Binder substitutions against a Halorhodospira ProQ/FINO family protein

The target was a ProQ/FINO family protein from Halorhodospira, or possibly one domain of it. Members of this family are known for binding RNA.

Target sequence: MTSNKQIRREQQREQIKAARQWLAERFPAVFDEGGIPLAIGAHQQAHDAAAADPEAPPHWAIQTAFRRWVNHPRYWEGLAAKRTRRNLDGSEAGEVTDEQAKRAVKQLKEHRRQQAAKRKQQGGQQQSSEKTHQATEKVGRTGRPVLTLKGKRRQRRQGDGTQ

Starting minibinder, 90 residues: SNLVDRYMERIKRGVENHPIAYPDGAYSAEFIIDEAMEYLERFEKELDKAKSEKEYDKIVKDIREDFEDYYEEIMTGAGAADDDDDDDDD

The site was largely helical and rich in basic residues, including Lys5, Arg8, Arg67, Arg68 and Arg103. Among them lay His43 and the aromatic Trp60, Phe66, Tyr75 and Trp76, while loops supplied Leu38 to Gly41, Asn71 and Arg85. Every structure, and every gain, loss or lack of change described here, was computed rather than measured. Each mutant was compared with the parent, meaning the best design up to that point.

1. Glu73Ile was strongly disfavored by the calculation. In the binder's third helix, Glu73 had packed against target Arg67 and formed salt bridges with Arg67 and Arg68. Isoleucine cannot pair with these charges, which probably explains why the mutant could not be placed reliably on the target.

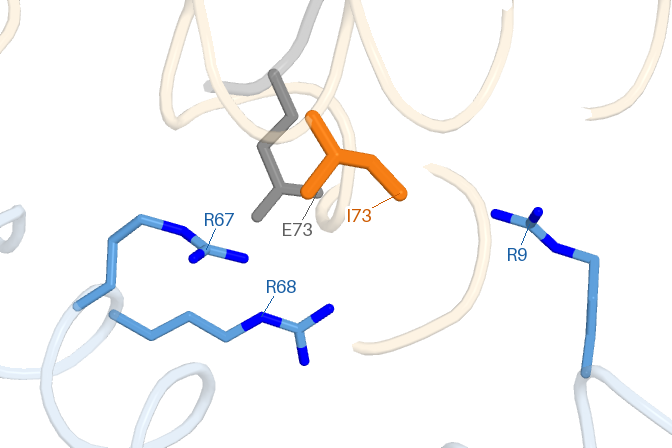
Glu73Ile near target Arg9, Arg67 and Arg68, with the old side chain gray, the new one orange and target residues blue. Dashes in these pictures mark polar contacts in a single prediction; the text counts only contacts that most of the models share.

2. Asp87Gly left predicted affinity about the same. Asp87, in the binder's fourth helix, had only grazed target Arg13 and Lys17. The pose shifted and glycine made no lasting contact, so this acid appeared dispensable.

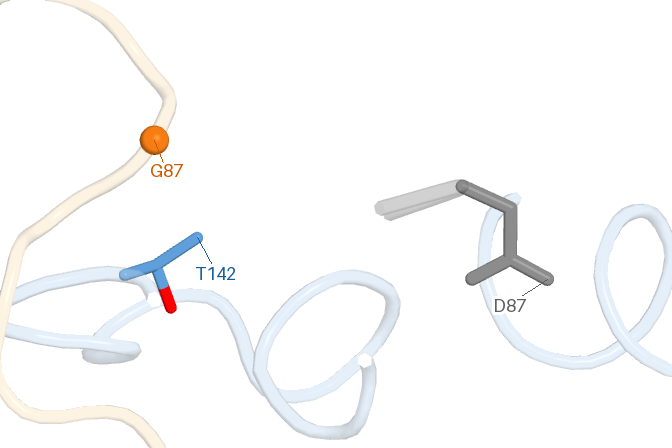
Asp87Gly near target Thr142, with the old binder laid onto the new pose.

3. Glu46His was neutral in the calculation. Glu46, in the binder's second helix, had only brushed target Arg8, and histidine found no stable partner in the shifted pose. There was apparently little to lose in this parent.

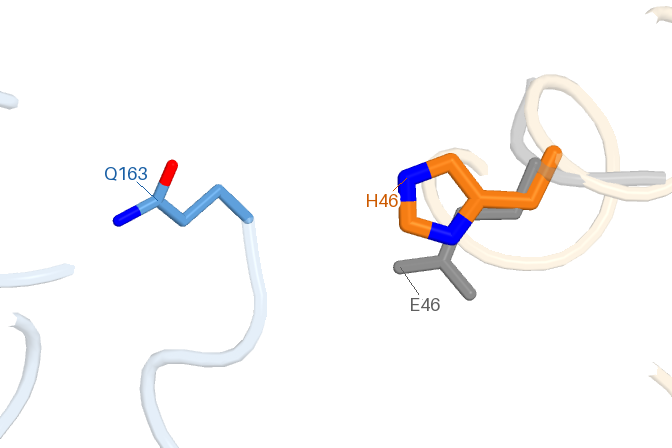
Glu46His near target Gln163, with the old binder laid onto the new pose.

4. With Lys58Arg, predicted affinity hardly moved. The lysine, in the third helix, had made marginal contact with target Asn4. Arginine kept the positive charge and lay near target Arg8, a potentially repulsive pairing that carried no evident cost.

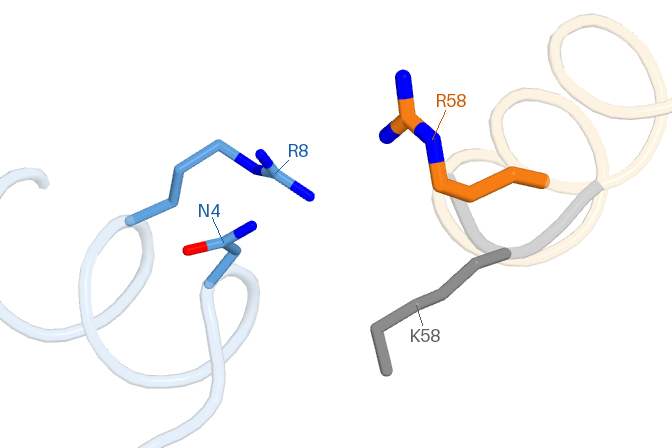
Lys58Arg with target Asn4 and Arg8.

5. Asp89Val made no appreciable difference to predicted affinity. The pose moved, but neither side chain at this position in the binder's tail held a consistent contact with the target.

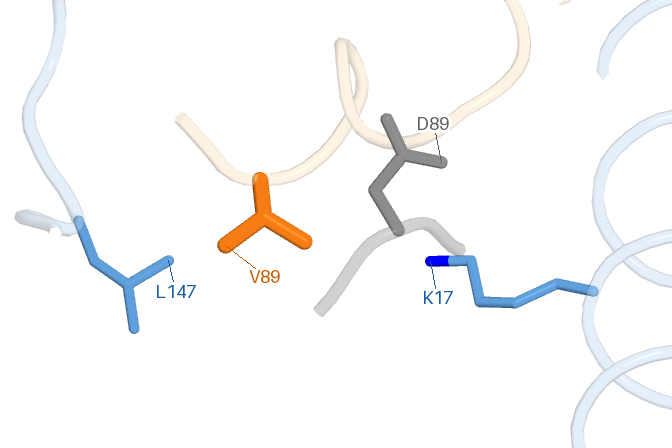
Asp89Val near target Lys17 and Leu147, with the old binder laid onto the new pose.

6. Phe43Gln was favored by the calculation, and the mutant became the parent. Neither residue at this second-helix position engaged the target steadily. The pose shifted and binder Glu65 stopped packing on target Lys5, so the contacts did not explain the gain.

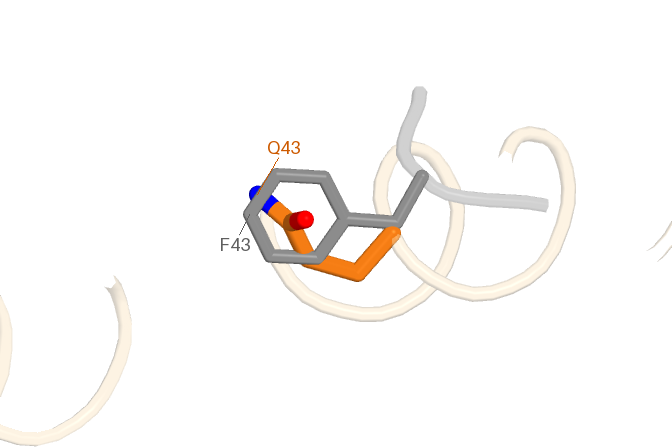
Phe43Gln, with no target residue close enough to be drawn.

7. Glu35Ile, Asp66Asn and Asp88Glu together made predicted affinity fall sharply. Glu35, in the second helix, had packed on target Gln63 and formed a salt bridge with Arg67. Binder Asp66 had only skimmed target Arg9, and binder Asp88 had no regular partner. The mutant had no dependable pose. Losing the Glu35 charge was the likeliest cause, although that substitution was not tested alone.

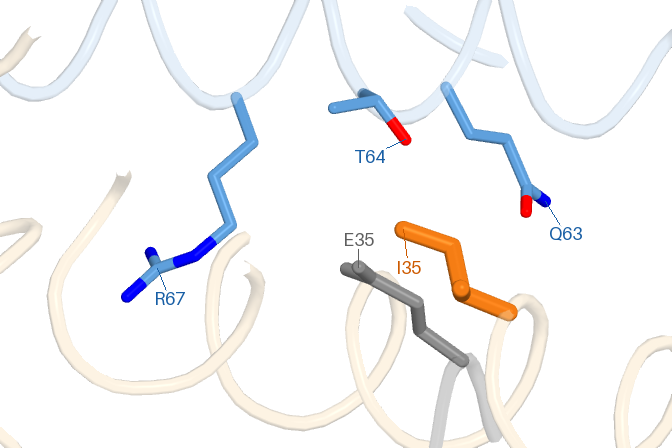
Glu35Ile with target Gln63, Thr64 and Arg67.

8. Asp69Glu left predicted affinity essentially level. In a shifted pose, the longer side chain reached from the third helix to form a salt bridge with target Arg9, which aspartate had scarcely contacted. Exposed ion pairs compete with water, which may be why this one added so little.

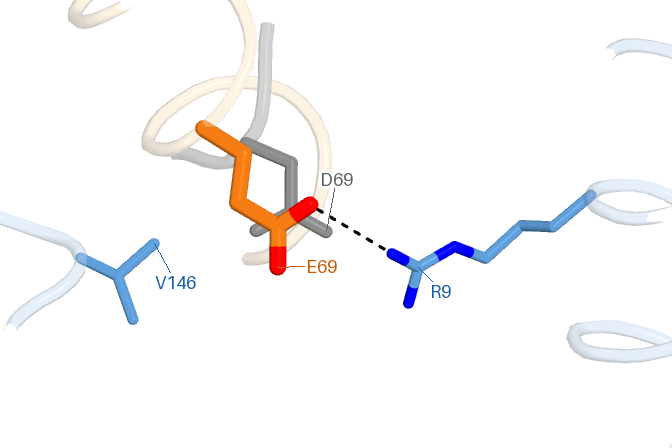
Asp69Glu with target Arg9 and Val146.

9. The calculation heavily disfavored the combination of Glu35Leu, Glu65Tyr and Thr76Gln. It removed the salt bridges from binder Glu35 to target Arg67 and from binder Glu65 to target Lys5, along with a threonine that lightly touched target Asn71. No reliable pose emerged. As in mutant 7, a hydrophobic residue had replaced Glu35, strengthening the case for an acid there without isolating it.

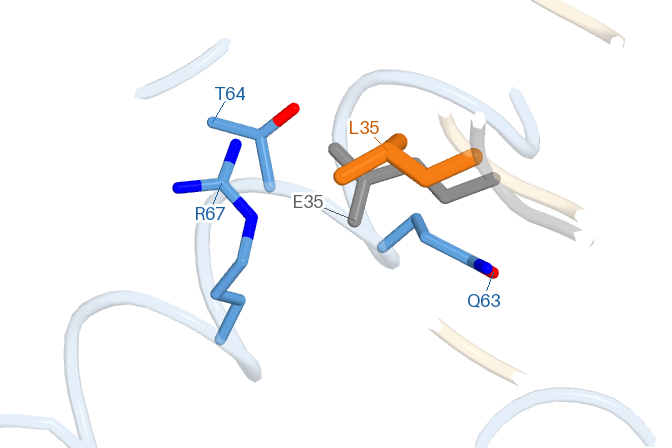
Glu35Leu with target Gln63, Thr64 and Arg67, with the mutant laid onto the earlier design's pose.

10. Asp87Gly, now on the parent carrying Gln43, was again neutral in the calculation. The pose changed, but neither aspartate nor glycine kept hold of the target.

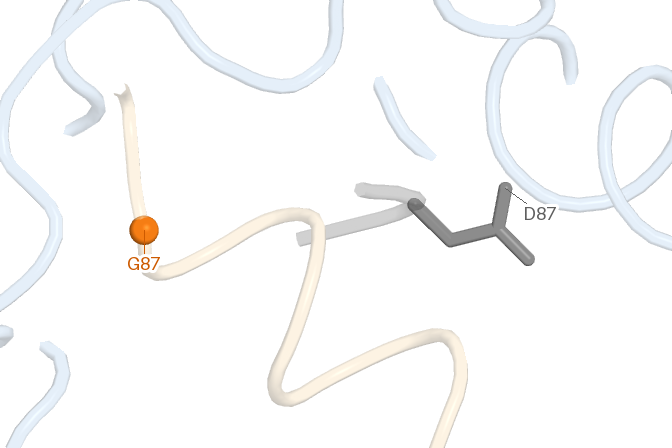
Asp87Gly, with the old binder laid onto the new pose and no target residue close enough to be drawn.

11. Pro23Leu raised predicted affinity and was carried forward. In the loop before the binder's second helix, Pro23 had rested against target Trp76, Leu79, Arg103 and Ala104. In the shifted pose, leucine packed on target Arg67, a contact that binder Tyr22 lost. Binder Gly25 and Ala26 gained backbone-to-backbone hydrogen bonds with target Gly41 and Ala42, respectively, and the Tyr22 backbone bonded to target Gln107. Removing the rigid proline ring plausibly freed the loop to pair with the target's main chain.

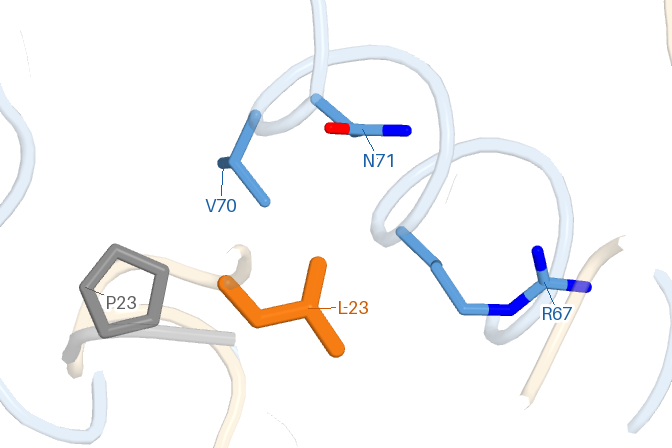
Pro23Leu with target Arg67, Val70 and Asn71, with the old binder laid onto the new pose.

12. With Phe31Asp, Glu38Ser and Asp88Phe, predicted affinity rose substantially, and this mutant became the parent. In the second helix, Phe31 had packed on target His43 and Gln44; aspartate kept the His43 packing and added a hydrogen bond to it. Binder Glu38 had packed on target His59 and Trp60 and bonded to the Trp60 backbone, whereas serine only grazed Trp60 and Gln63. Binder position 88 remained unengaged.

As the pose shifted, binder Tyr22 took back target Arg67 from Leu23 but lost its bond to Gln107. Binder Asp24 gained a backbone hydrogen bond to target Arg85, and binder Glu35 lost a hydrogen bond to target Thr64. A polar partner for His43 was an attractive explanation, but the three substitutions were never separated.

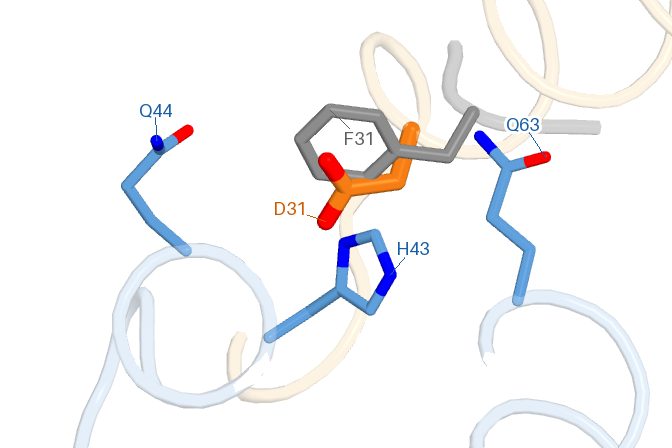
Phe31Asp with target His43, Gln44 and Gln63.

13. Tyr22Asn, Ala26Thr and Gly77Leu, all in binder loops, were strongly disfavored by the calculation. Tyr22 had packed on target Arg67 and Asn71, while asparagine made a backbone hydrogen bond to Arg103 instead. Binder Ala26 had packed on target Leu38 and paired with the backbone of Ala42 and His43; threonine lay against Phe66 and bonded to Tyr75 and Arg85. Leucine lost the backbone bond that Gly77 had made to target Asn71.

In the altered pose, binder Gly25 also separated from target Gly41. The new contacts apparently could not replace the aromatic packing and main-chain pairing, though no single substitution could be blamed.

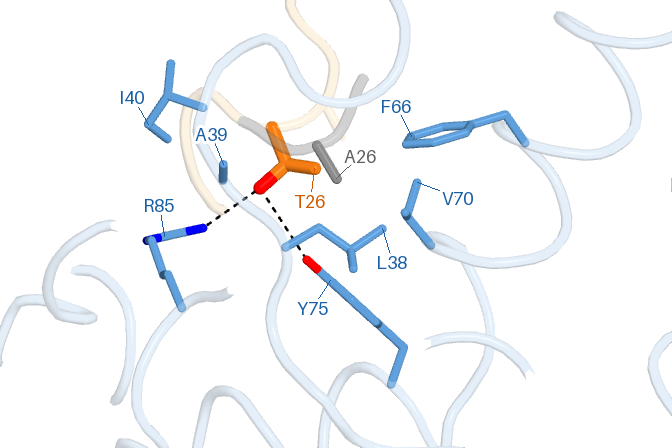
Ala26Thr with target Leu38, Phe66, Tyr75, Arg85 and nearby residues.

14. Predicted affinity fell with Glu46Ala. In this parent, Glu46 packed against target Arg8, and alanine lost that contact. The pose shifted, costing binder Asp24 its packing on target Tyr75 and its backbone bond to Arg85, and binder Tyr27 its packing on target Gln63. A new salt bridge from binder Asp66 to target Lys5 did not compensate. Histidine had been tolerated here in mutant 3, so either side-chain size mattered or the position became important only once it lay against Arg8.

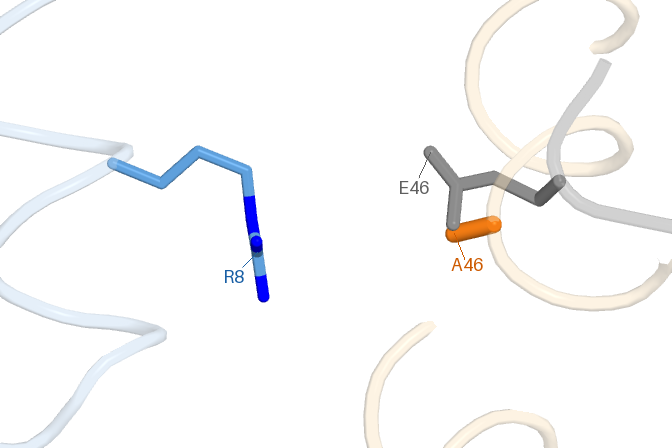
Glu46Ala with target Arg8.

15. Tyr27Phe was neither favored nor disfavored by the calculation, and the parent kept tyrosine. The ring of this loop residue still packed on target His43, Phe66 and Arg67, though no longer on Gln63. The pose adjusted, with binder Tyr22 reaching target Val70 and binder Gly77 losing its bond to target Asn71, among other exchanges. The hydroxyl therefore seemed expendable.

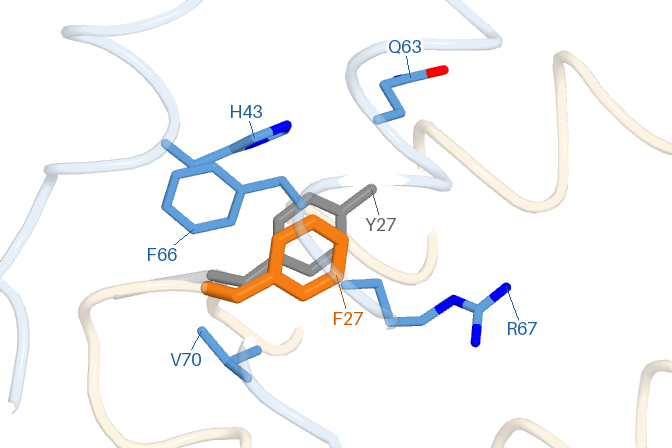
Tyr27Phe with target His43, Gln63, Phe66, Arg67 and Val70.

16. Ile74Asp, Asp86Thr and Asp87Gln brought a steep fall in predicted affinity. Ile74, in the third helix, had packed on target Arg67; aspartate formed salt bridges with Arg67 and Arg68 and a backbone hydrogen bond to Arg67. Binder position 86 stayed out of steady contact, while the previously unengaged position 87 now reached target Arg20, Trp69 and His72.

In the shifted pose, however, binder Glu73 lost its salt bridge to target Arg67, and binder Tyr22 left Arg67 and Asn71. The added acid may have displaced better partners around that arginine, although the other substitutions could have contributed.

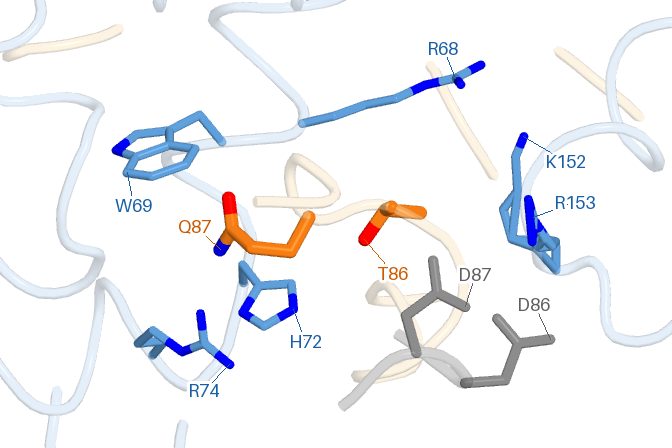
Asp87Gln and Asp86Thr near target Arg68, Trp69, His72 and Arg74, with the old binder laid onto the new pose.

The best design was mutant 12, carrying Pro23Leu, Phe31Asp, Glu38Ser, Phe43Gln and Asp88Phe. Its predicted affinity was far above that of the starting design, and its interface was modelled with confidence.

Final sequence: SNLVDRYMERIKRGVENHPIAYLDGAYSAEDIIDEAMSYLERQEKELDKAKSEKEYDKIVKDIREDFEDYYEEIMTGAGAADDDDDDFDD

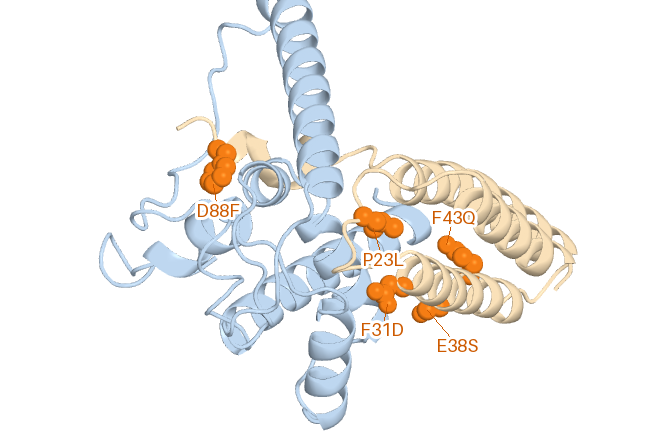
The whole final complex, with the target pale blue, the binder pale orange and side chains that differ from the start as orange spheres.

Overall, the predictions favored surrounding target Arg67 with both charge and packing: acids at binder positions 35 and 73, aromatic rings at 22 and 27, and a hydrophobic side chain at 74. Of these, only Glu73 was shown to matter by a single substitution, and either tyrosine or phenylalanine served at 27.

They also favored leucine over proline at binder position 23, with small residues at 25 and 26 pairing with the target backbone from Gly41 to His43. In the best design, binder Asp24 engaged target Tyr75 and Arg85, binder Asp31 bonded to target His43, and binder Glu46 and Glu65 met target Arg8 and Lys5, respectively.

The calculations argued against hydrophobic replacements for the acids flanking target Arg67, against alanine at binder position 46 and, less certainly, against an acid at 74. Extra salt bridges did not by themselves raise predicted affinity on this basic surface, and single substitutions in the binder's acidic tail made little difference.